The target is an ankyrin repeat protein from Sordariomycetidae.

Target sequence: MHIAQQESHHVSVLAGQGELVKLRNAVKALAQREGASPADIIIACKDDFQQTAAHIAAKAGQTRSIEALSELLGSDEKRKIYFNMANRFSGDRPVHTAMRHGYLDVFKVLVQHGADPTAKNRFGDVVTDYPGDYEQDEVQRVVDDYQAGISGGTK

Starting minibinder sequence: MKVEIYNDDFDDIILEEEFEKKHKSFEELLELADKHPKKDDYRMLIVELPNGQEVDIVKFEGKPYVVSIDGEEVSIEEAKEAVKEFLQ

Backbone model:
Amino acid sequence: MHIAQQESHHVSVLAGQGELVKLRNAVKALAQREGASPADIIIACKDDFQQTAAHIAAKAGQTRSIEALSELLGSDEKRKIYFNMANRFSGDRPVHTAMRHGYLDVFKVLVQHGADPTAKNRFGDVVTDYPGDYEQDEVQRVVDDYQAGISGGTK
Amino acid sequence: MKVEIYNDDFDDIILEEEFEKKHKSFEELLELADKHPKKDDYRMLIVELPNGQEVDIVKFEGKPYVVSIDGEEVSIEEAKEAVKEFLQ
Repeated sequence: MHIAQQESHHVSVLAGQGELVKLRNAVKALAQREGASPADIIIACKDDFQQTAAHIAAKAGQTRSIEALSELLGSDEKRKIYFNMANRFSGDRPVHTAMRHGYLDVFKVLVQHGADPTAKNRFGDVVTDYPGDYEQDEVQRVVDDYQAGISGGTK
Repeated sequence: MKVEIYNDDFDDIILEEEFEKKHKSFEELLELADKHPKKDDYRMLIVELPNGQEVDIVKFEGKPYVVSIDGEEVSIEEAKEAVKEFLQ
């Protein structure tokens, strides 16, 4: 399977812009061309810094792009693989990116689709390290619910 | 050698030509990571060596450096050794 860097970049830009129709069409066109599943295309589409389209959507506050990617991934197994991929930099996963940029709604959607909110990056940071006073209780509640096995409907 | 600096957003400054000539030792190279424009962020220094290897240096305030060669985390001493032959 051969995906050019420009094609991976285009998928990430569409995810960051919330261009949902274009995002789905770009992934499906690549899947058809390569004889691969949409999930395999999405997982392979990352930049040289191992930033995924989910990282870019999280940075941009795009909850609907996360949901579109989740739909294209097609299974809880693929969602858990993809939404837990760490970047090359700090080892941040999309949940870290969402919370560093203050997007609680993106964080919640990520956890609902299989992201692990207890994960540590390369510096040992967890998502509860980021929120200000007003969000801390809600972030902790999402973490607590996940650890109880009821968050996001995935395990 | 080519040196680039990024924050975790990857839309910050690329330093290839402005900072490439400033380092004379591995320690001076580490100091470039500390001079990143956004001090409250993760800072990643990417050093492309003439032999094709890539050394990554990641820093966050108050934490030790984390270093990698070709994507594999290594000790600081291993990274220093890899860069050593290209320092003058």

Every structure and binding outcome described here comes from computational prediction, not from measurement.

Q: How does the binder mutant F10→I/R43→L/F60→L/K63→M compare with the starting design?

A: The modelled interface deteriorates, so the starting design remains the current lead. Binder F10 lies against target F49, Q51 and F89, while binder F60 and K63 rest on target F123. Methionine cannot keep K63's salt bridge to target D125, which may matter, but the mutant has no reliable pose to show it.

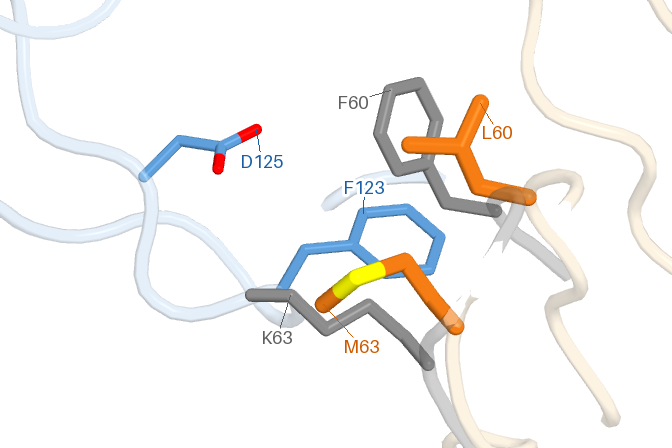
K63→M and F60→L beside target F123 and D125, with old side chains gray, new ones orange and target residues blue. Throughout, dashed lines are the polar contacts of just the one model drawn; the text goes by what most predictions agree on, which may be fewer bonds.

Q: What does Y6→W/Y42→Q/M44→S/I46→Y do?

A: The predicted effect is negative, and the binder's placement becomes uncertain. In the current lead, strand residues Y6, M44 and I46 together cover target F49 and F89, and loop residue Y42 meets target S90, R100 and F123. Reshaping all four probably disturbs that fit.

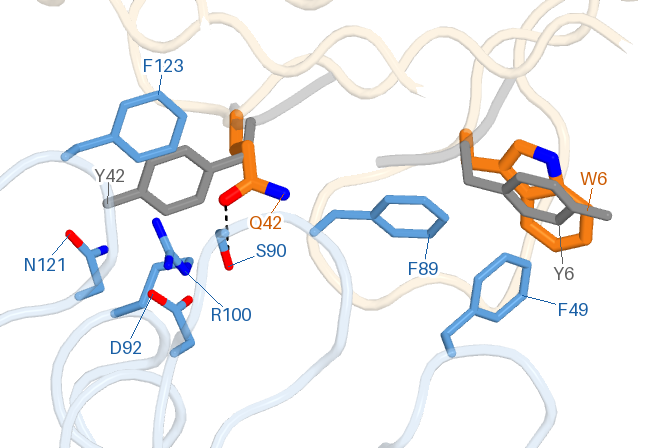
Y42→Q and Y6→W with target F49, F89, R100 and F123.

Q: How does D40→N/F60→K fare?

A: The modelled interface improves, and this mutant becomes the current lead. Lysine at loop position 60 keeps the contact with target F123 and adds a salt bridge to target D125. Its long chain and charged tip plausibly suit a ring beside an acid. Position 40 makes no steady contact in either model, though the edits are not tested separately.

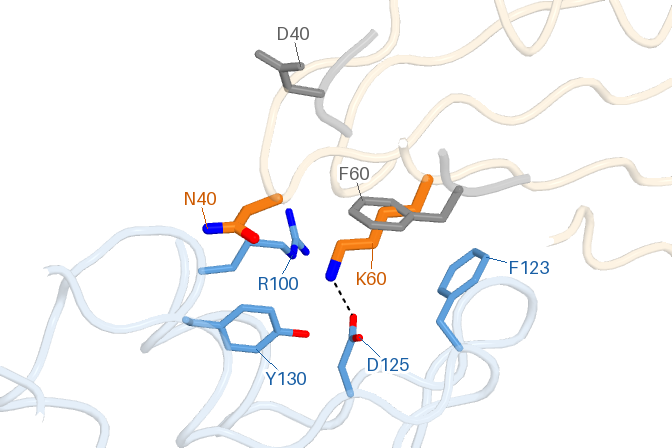
F60→K and D40→N near target R100, F123 and D125.

Q: What follows from F10→P/E28→L/Y42→D/E54→L?

A: The predicted effect is strongly negative, leaving no dependable pose. The binder gives up two interface rings, F10 and Y42, and the charge that pairs strand residue E54 with target R88. Helix residue E28 has no steady target contact, so the other edits are likelier causes.

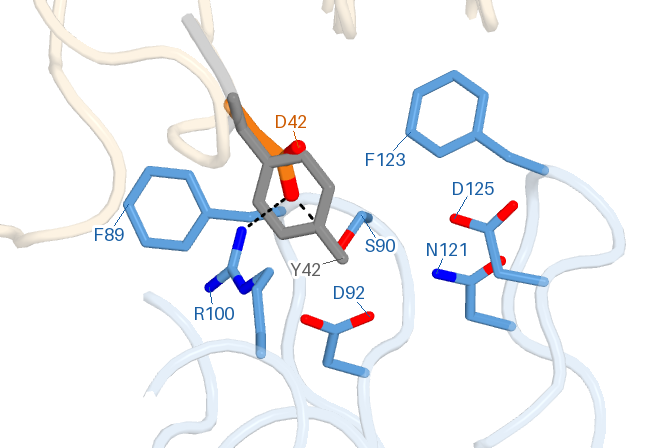
Y42→D among target S90, D92, R100, N121 and F123.

Q: What happens with D8→E/F10→T/D11→Q/M44→V?

A: The predicted effect is positive, and all four edits carry forward. Binder D8 pairs with target R100, whereas the longer E8 lies against target F89 and hydrogen-bonds to Q51, F89 and S90. Binder Q11 gains a hydrogen bond to target D47. T10 gives up the old aromatic packing, while V44 still touches target F89. The new polar contacts may explain the gain, but no edit is isolated.

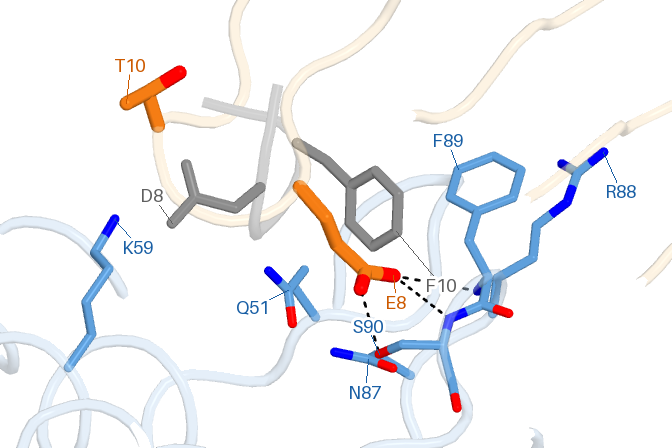
D8→E and F10→T near target Q51, K59, F89 and S90, with the old binder laid onto the new pose.

Q: How does the current lead respond to E54→R/K63→H?

A: Its modelled interface deteriorates. Binder R54 finds target D48 but places a positive charge beside target R88, formerly a salt-bridge partner. H63 still touches target F123, yet loses the hydrogen bond to its backbone and the bridge to target D125. Either edit could be responsible.

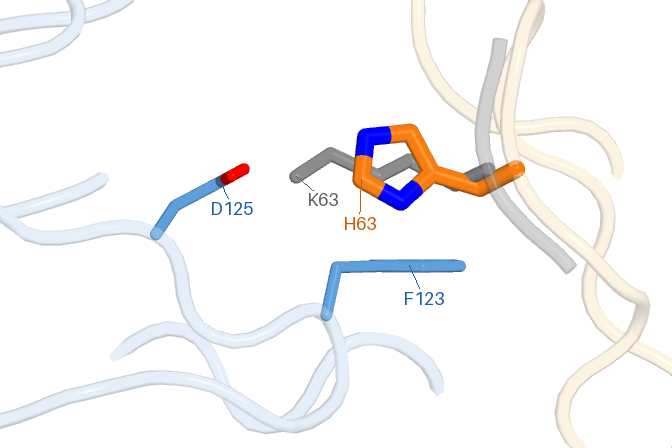
K63→H beside target F123 and D125.

Q: What is the effect of E8→L/E54→Q/V58→L/K60→F?

A: The modelled interface deteriorates sharply, and the binder cannot be placed with confidence. The edits remove E8's polar tip and the charges that pair with target R88 and D125. They also enlarge strand residue V58 against target F89 and F123. The costs cannot be separated.

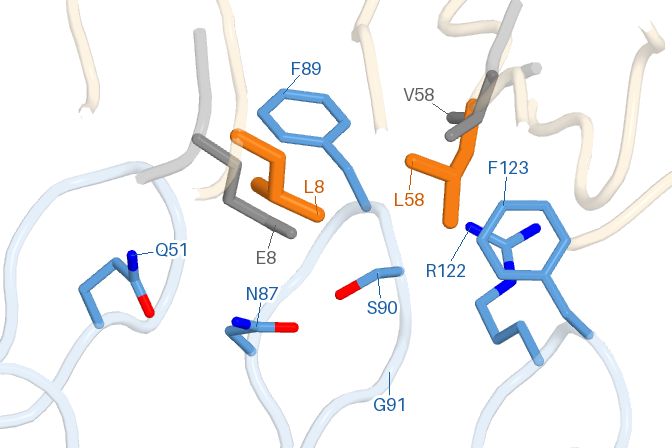
E8→L and V58→L near target Q51, F89, S90 and F123, with the mutant laid onto the earlier pose.

Q: What does E8→Y do alone?

A: The predicted effect is strongly negative, with no trustworthy pose. A bulky ring probably cannot reproduce glutamate's hydrogen bonds to the target loop at F89 and S90.

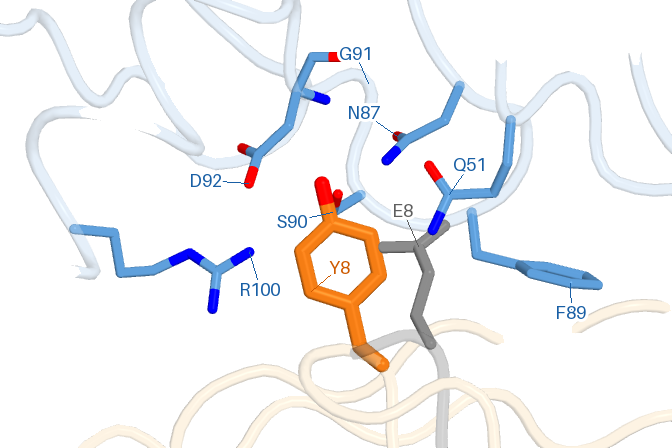
E8→Y near target Q51, F89 and S90, with the mutant laid onto the earlier pose.

Q: And Q11→E?

A: The predicted effect is about neutral, and the current lead stays. This strand residue trades its hydrogen bond to target D47 for a salt bridge to target K59. Repulsion from D47, and binder E8's lost contacts with target F89, may offset the new attraction.

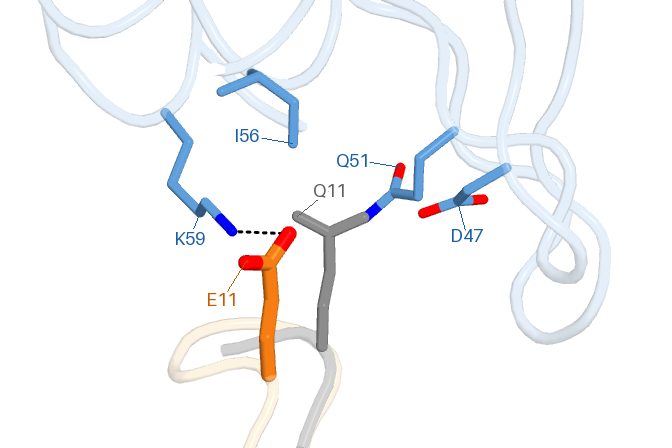
Q11→E with target D47, Q51, I56 and K59.

Q: How does E8→D/N40→D/E54→Q/D56→A compare?

A: The modelled interface deteriorates greatly, and no clear pose emerges. Both binder acids that pair with target R88 are neutralized, and N40, which touches target R100 in the current lead, becomes charged. The shorter D8 may also fall short of target S90. Any of these could contribute.

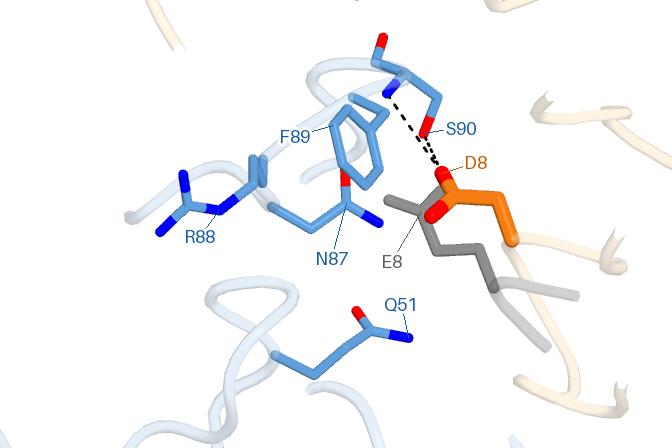
E8→D near target Q51, R88, F89 and S90.

Q: What comes of V44→Y/E73→Y?

A: A large negative effect is predicted. Binder Y44 still meets target F89, while Y73 replaces a salt bridge to target R122 with packing and bonds to the backbone of target R88. Binder E8 loses its hydrogen bonds to target Q51 and F89, and Y6 leaves F89, suggesting that the added bulk shifts the fit.

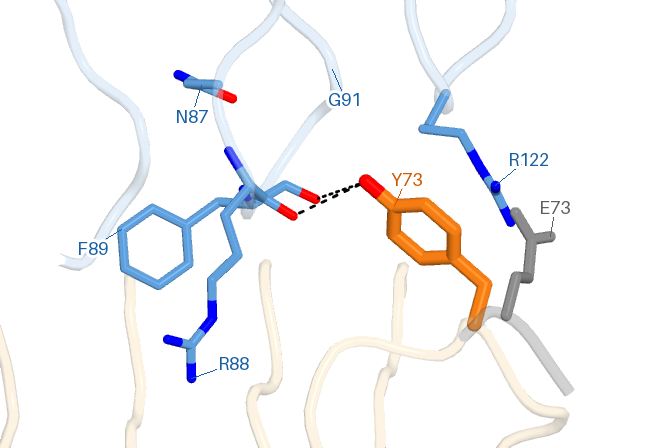
E73→Y near target R88, F89 and R122.

Q: How does D56→L/K63→R perform?

A: Here the modelled interface deteriorates. Binder R63 keeps lysine's contacts, but strand residue L56 retains only the packing on target F89 and loses the bridge to target R88. That loss is a plausible cause, although binder Y6, I46 and S68 also shed contacts.

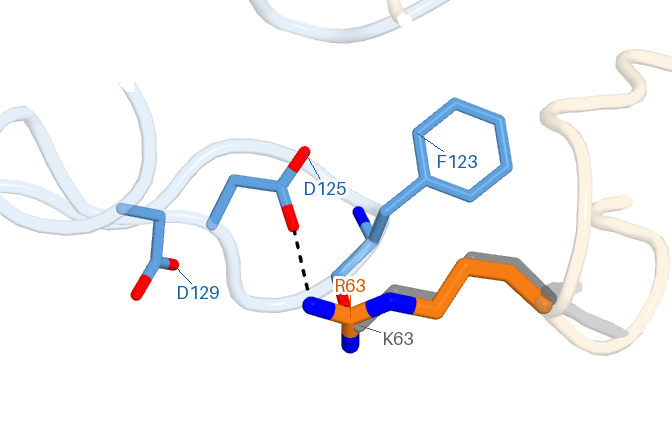
K63→R beside target F123, D125 and D129.

Q: What does E8→Q change?

A: The modelled interface holds roughly level, so E8 stays. Glutamine preserves the hydrogen bonds to target Q51 and S90, though not the contacts with F89. Length and hydrogen bonding therefore seem more important here than charge.

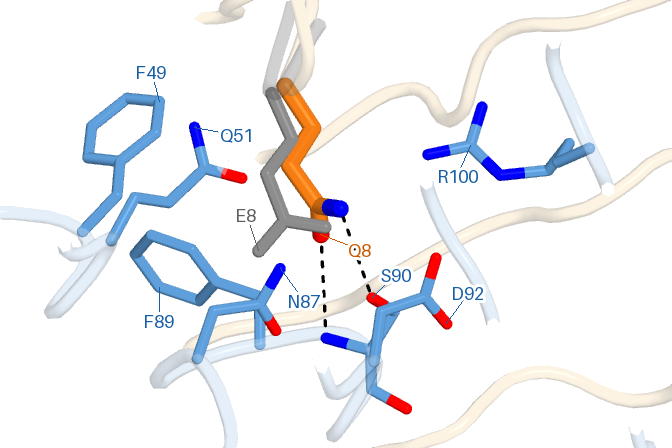
E8→Q with target Q51, F89 and S90.

Q: What about V58→W?

A: The predicted effect is strongly negative. Tryptophan still touches target F89 and F123 and even bonds to the F89 backbone. However, hydrogen bonds from binder Y42 to target D92 and from binder S68 to target R122 disappear. The site may be too tight for so large a ring.

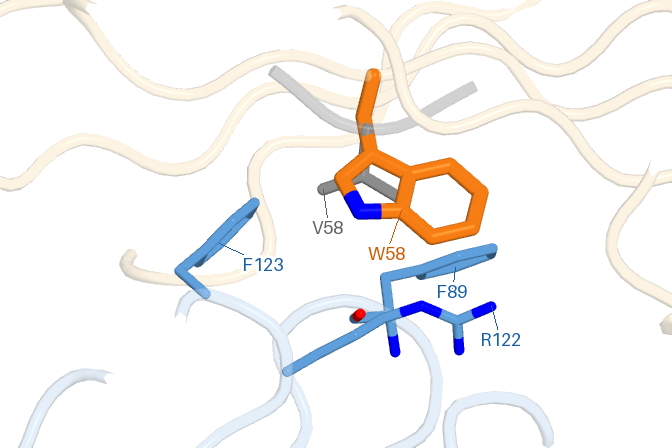
V58→W with target F89, R122 and F123.

Q: How does E73→S turn out?

A: The modelled interface improves, making this mutant the current lead. The loop position loses its salt bridge and now only grazes target R122. Binder E8 gains a hydrogen bond to the target R88 backbone, and Y42 bonds to target S90 instead of D92. A smaller residue may let the binder settle differently, but the contacts do not clearly explain the gain.

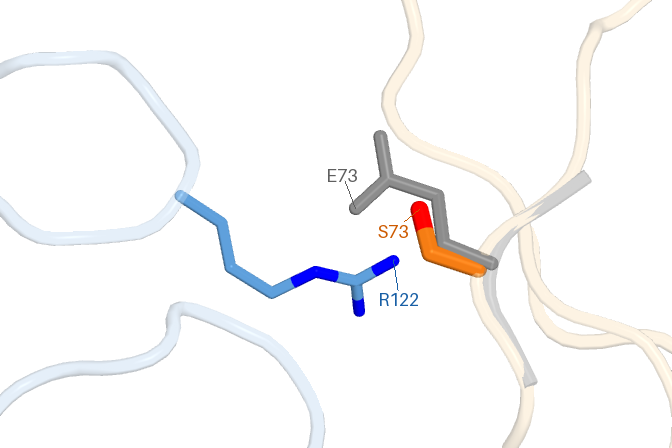
E73→S beside target R122.

Q: What results from N7→D/V67→F?

A: The predicted effect is negative. Of these two strand positions, 7 makes no steady contact and 67 keeps its backbone hydrogen bond to target R122. The harm seems indirect: binder E8 loses contacts with target N87, R88 and F89 and approaches the like-charged target D92.

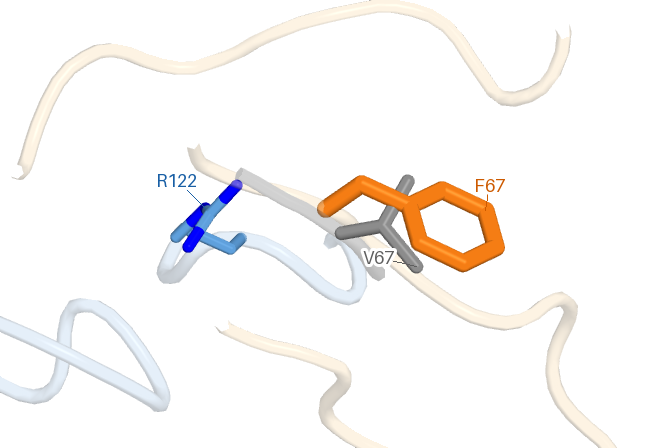
V67→F beside target R122.

Q: How does E16→D/V67→F fare?

A: The modelled interface again deteriorates. Strand position 16 has no steady target contact, F67 keeps the backbone bond, and binder E8 suffers the same losses. The shared V67→F is the likely cause, although it is never tested alone.

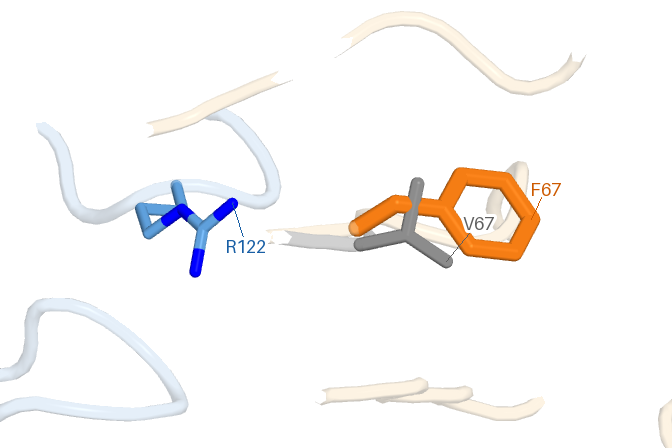
V67→F and target R122.

The best design overall carries D8→E/F10→T/D11→Q/D40→N/M44→V/F60→K/E73→S. Its interface is confidently modelled and greatly improved over the start.

Final sequence: MKVEIYNEDTQDIILEEEFEKKHKSFEELLELADKHPKKNDYRVLIVELPNGQEVDIVKKEGKPYVVSIDGESVSIEEAKEAVKEFLQ

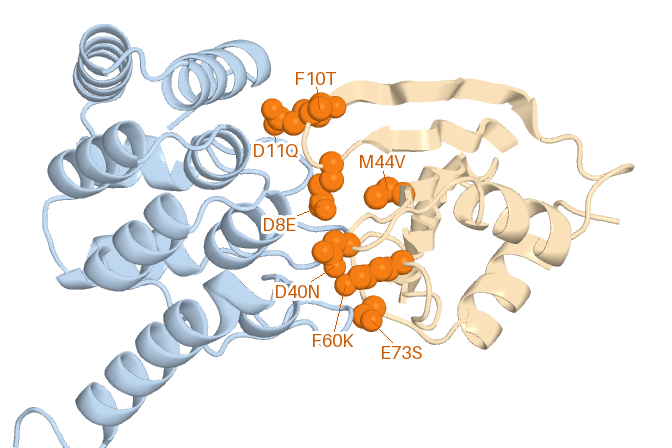
The final complex, with the target pale blue, the binder pale orange and side chains that differ from the start as orange spheres.

The predictions favor a binder that covers target F49, F89 and F123, using tyrosines at binder positions 6 and 42 and compact hydrophobic residues at 44, 46, 58 and 66. Around that patch they favor acids at 54 and 56 facing target R88, and lysines at 60 and 63 reaching across target F123 to D125. Binder position 8 suits glutamate or glutamine, which hydrogen-bond to the target loop at S90. Position 11 accepts either of those too, and serine is preferred over glutamate at 73.

The models argue against large rings at binder positions 8 and 58, and probably at 67. With less certainty, because the edits come in groups, they also discourage tyrosines at 44 and 73 together, replacing Y42, and removing the charges that face target R88 and D125.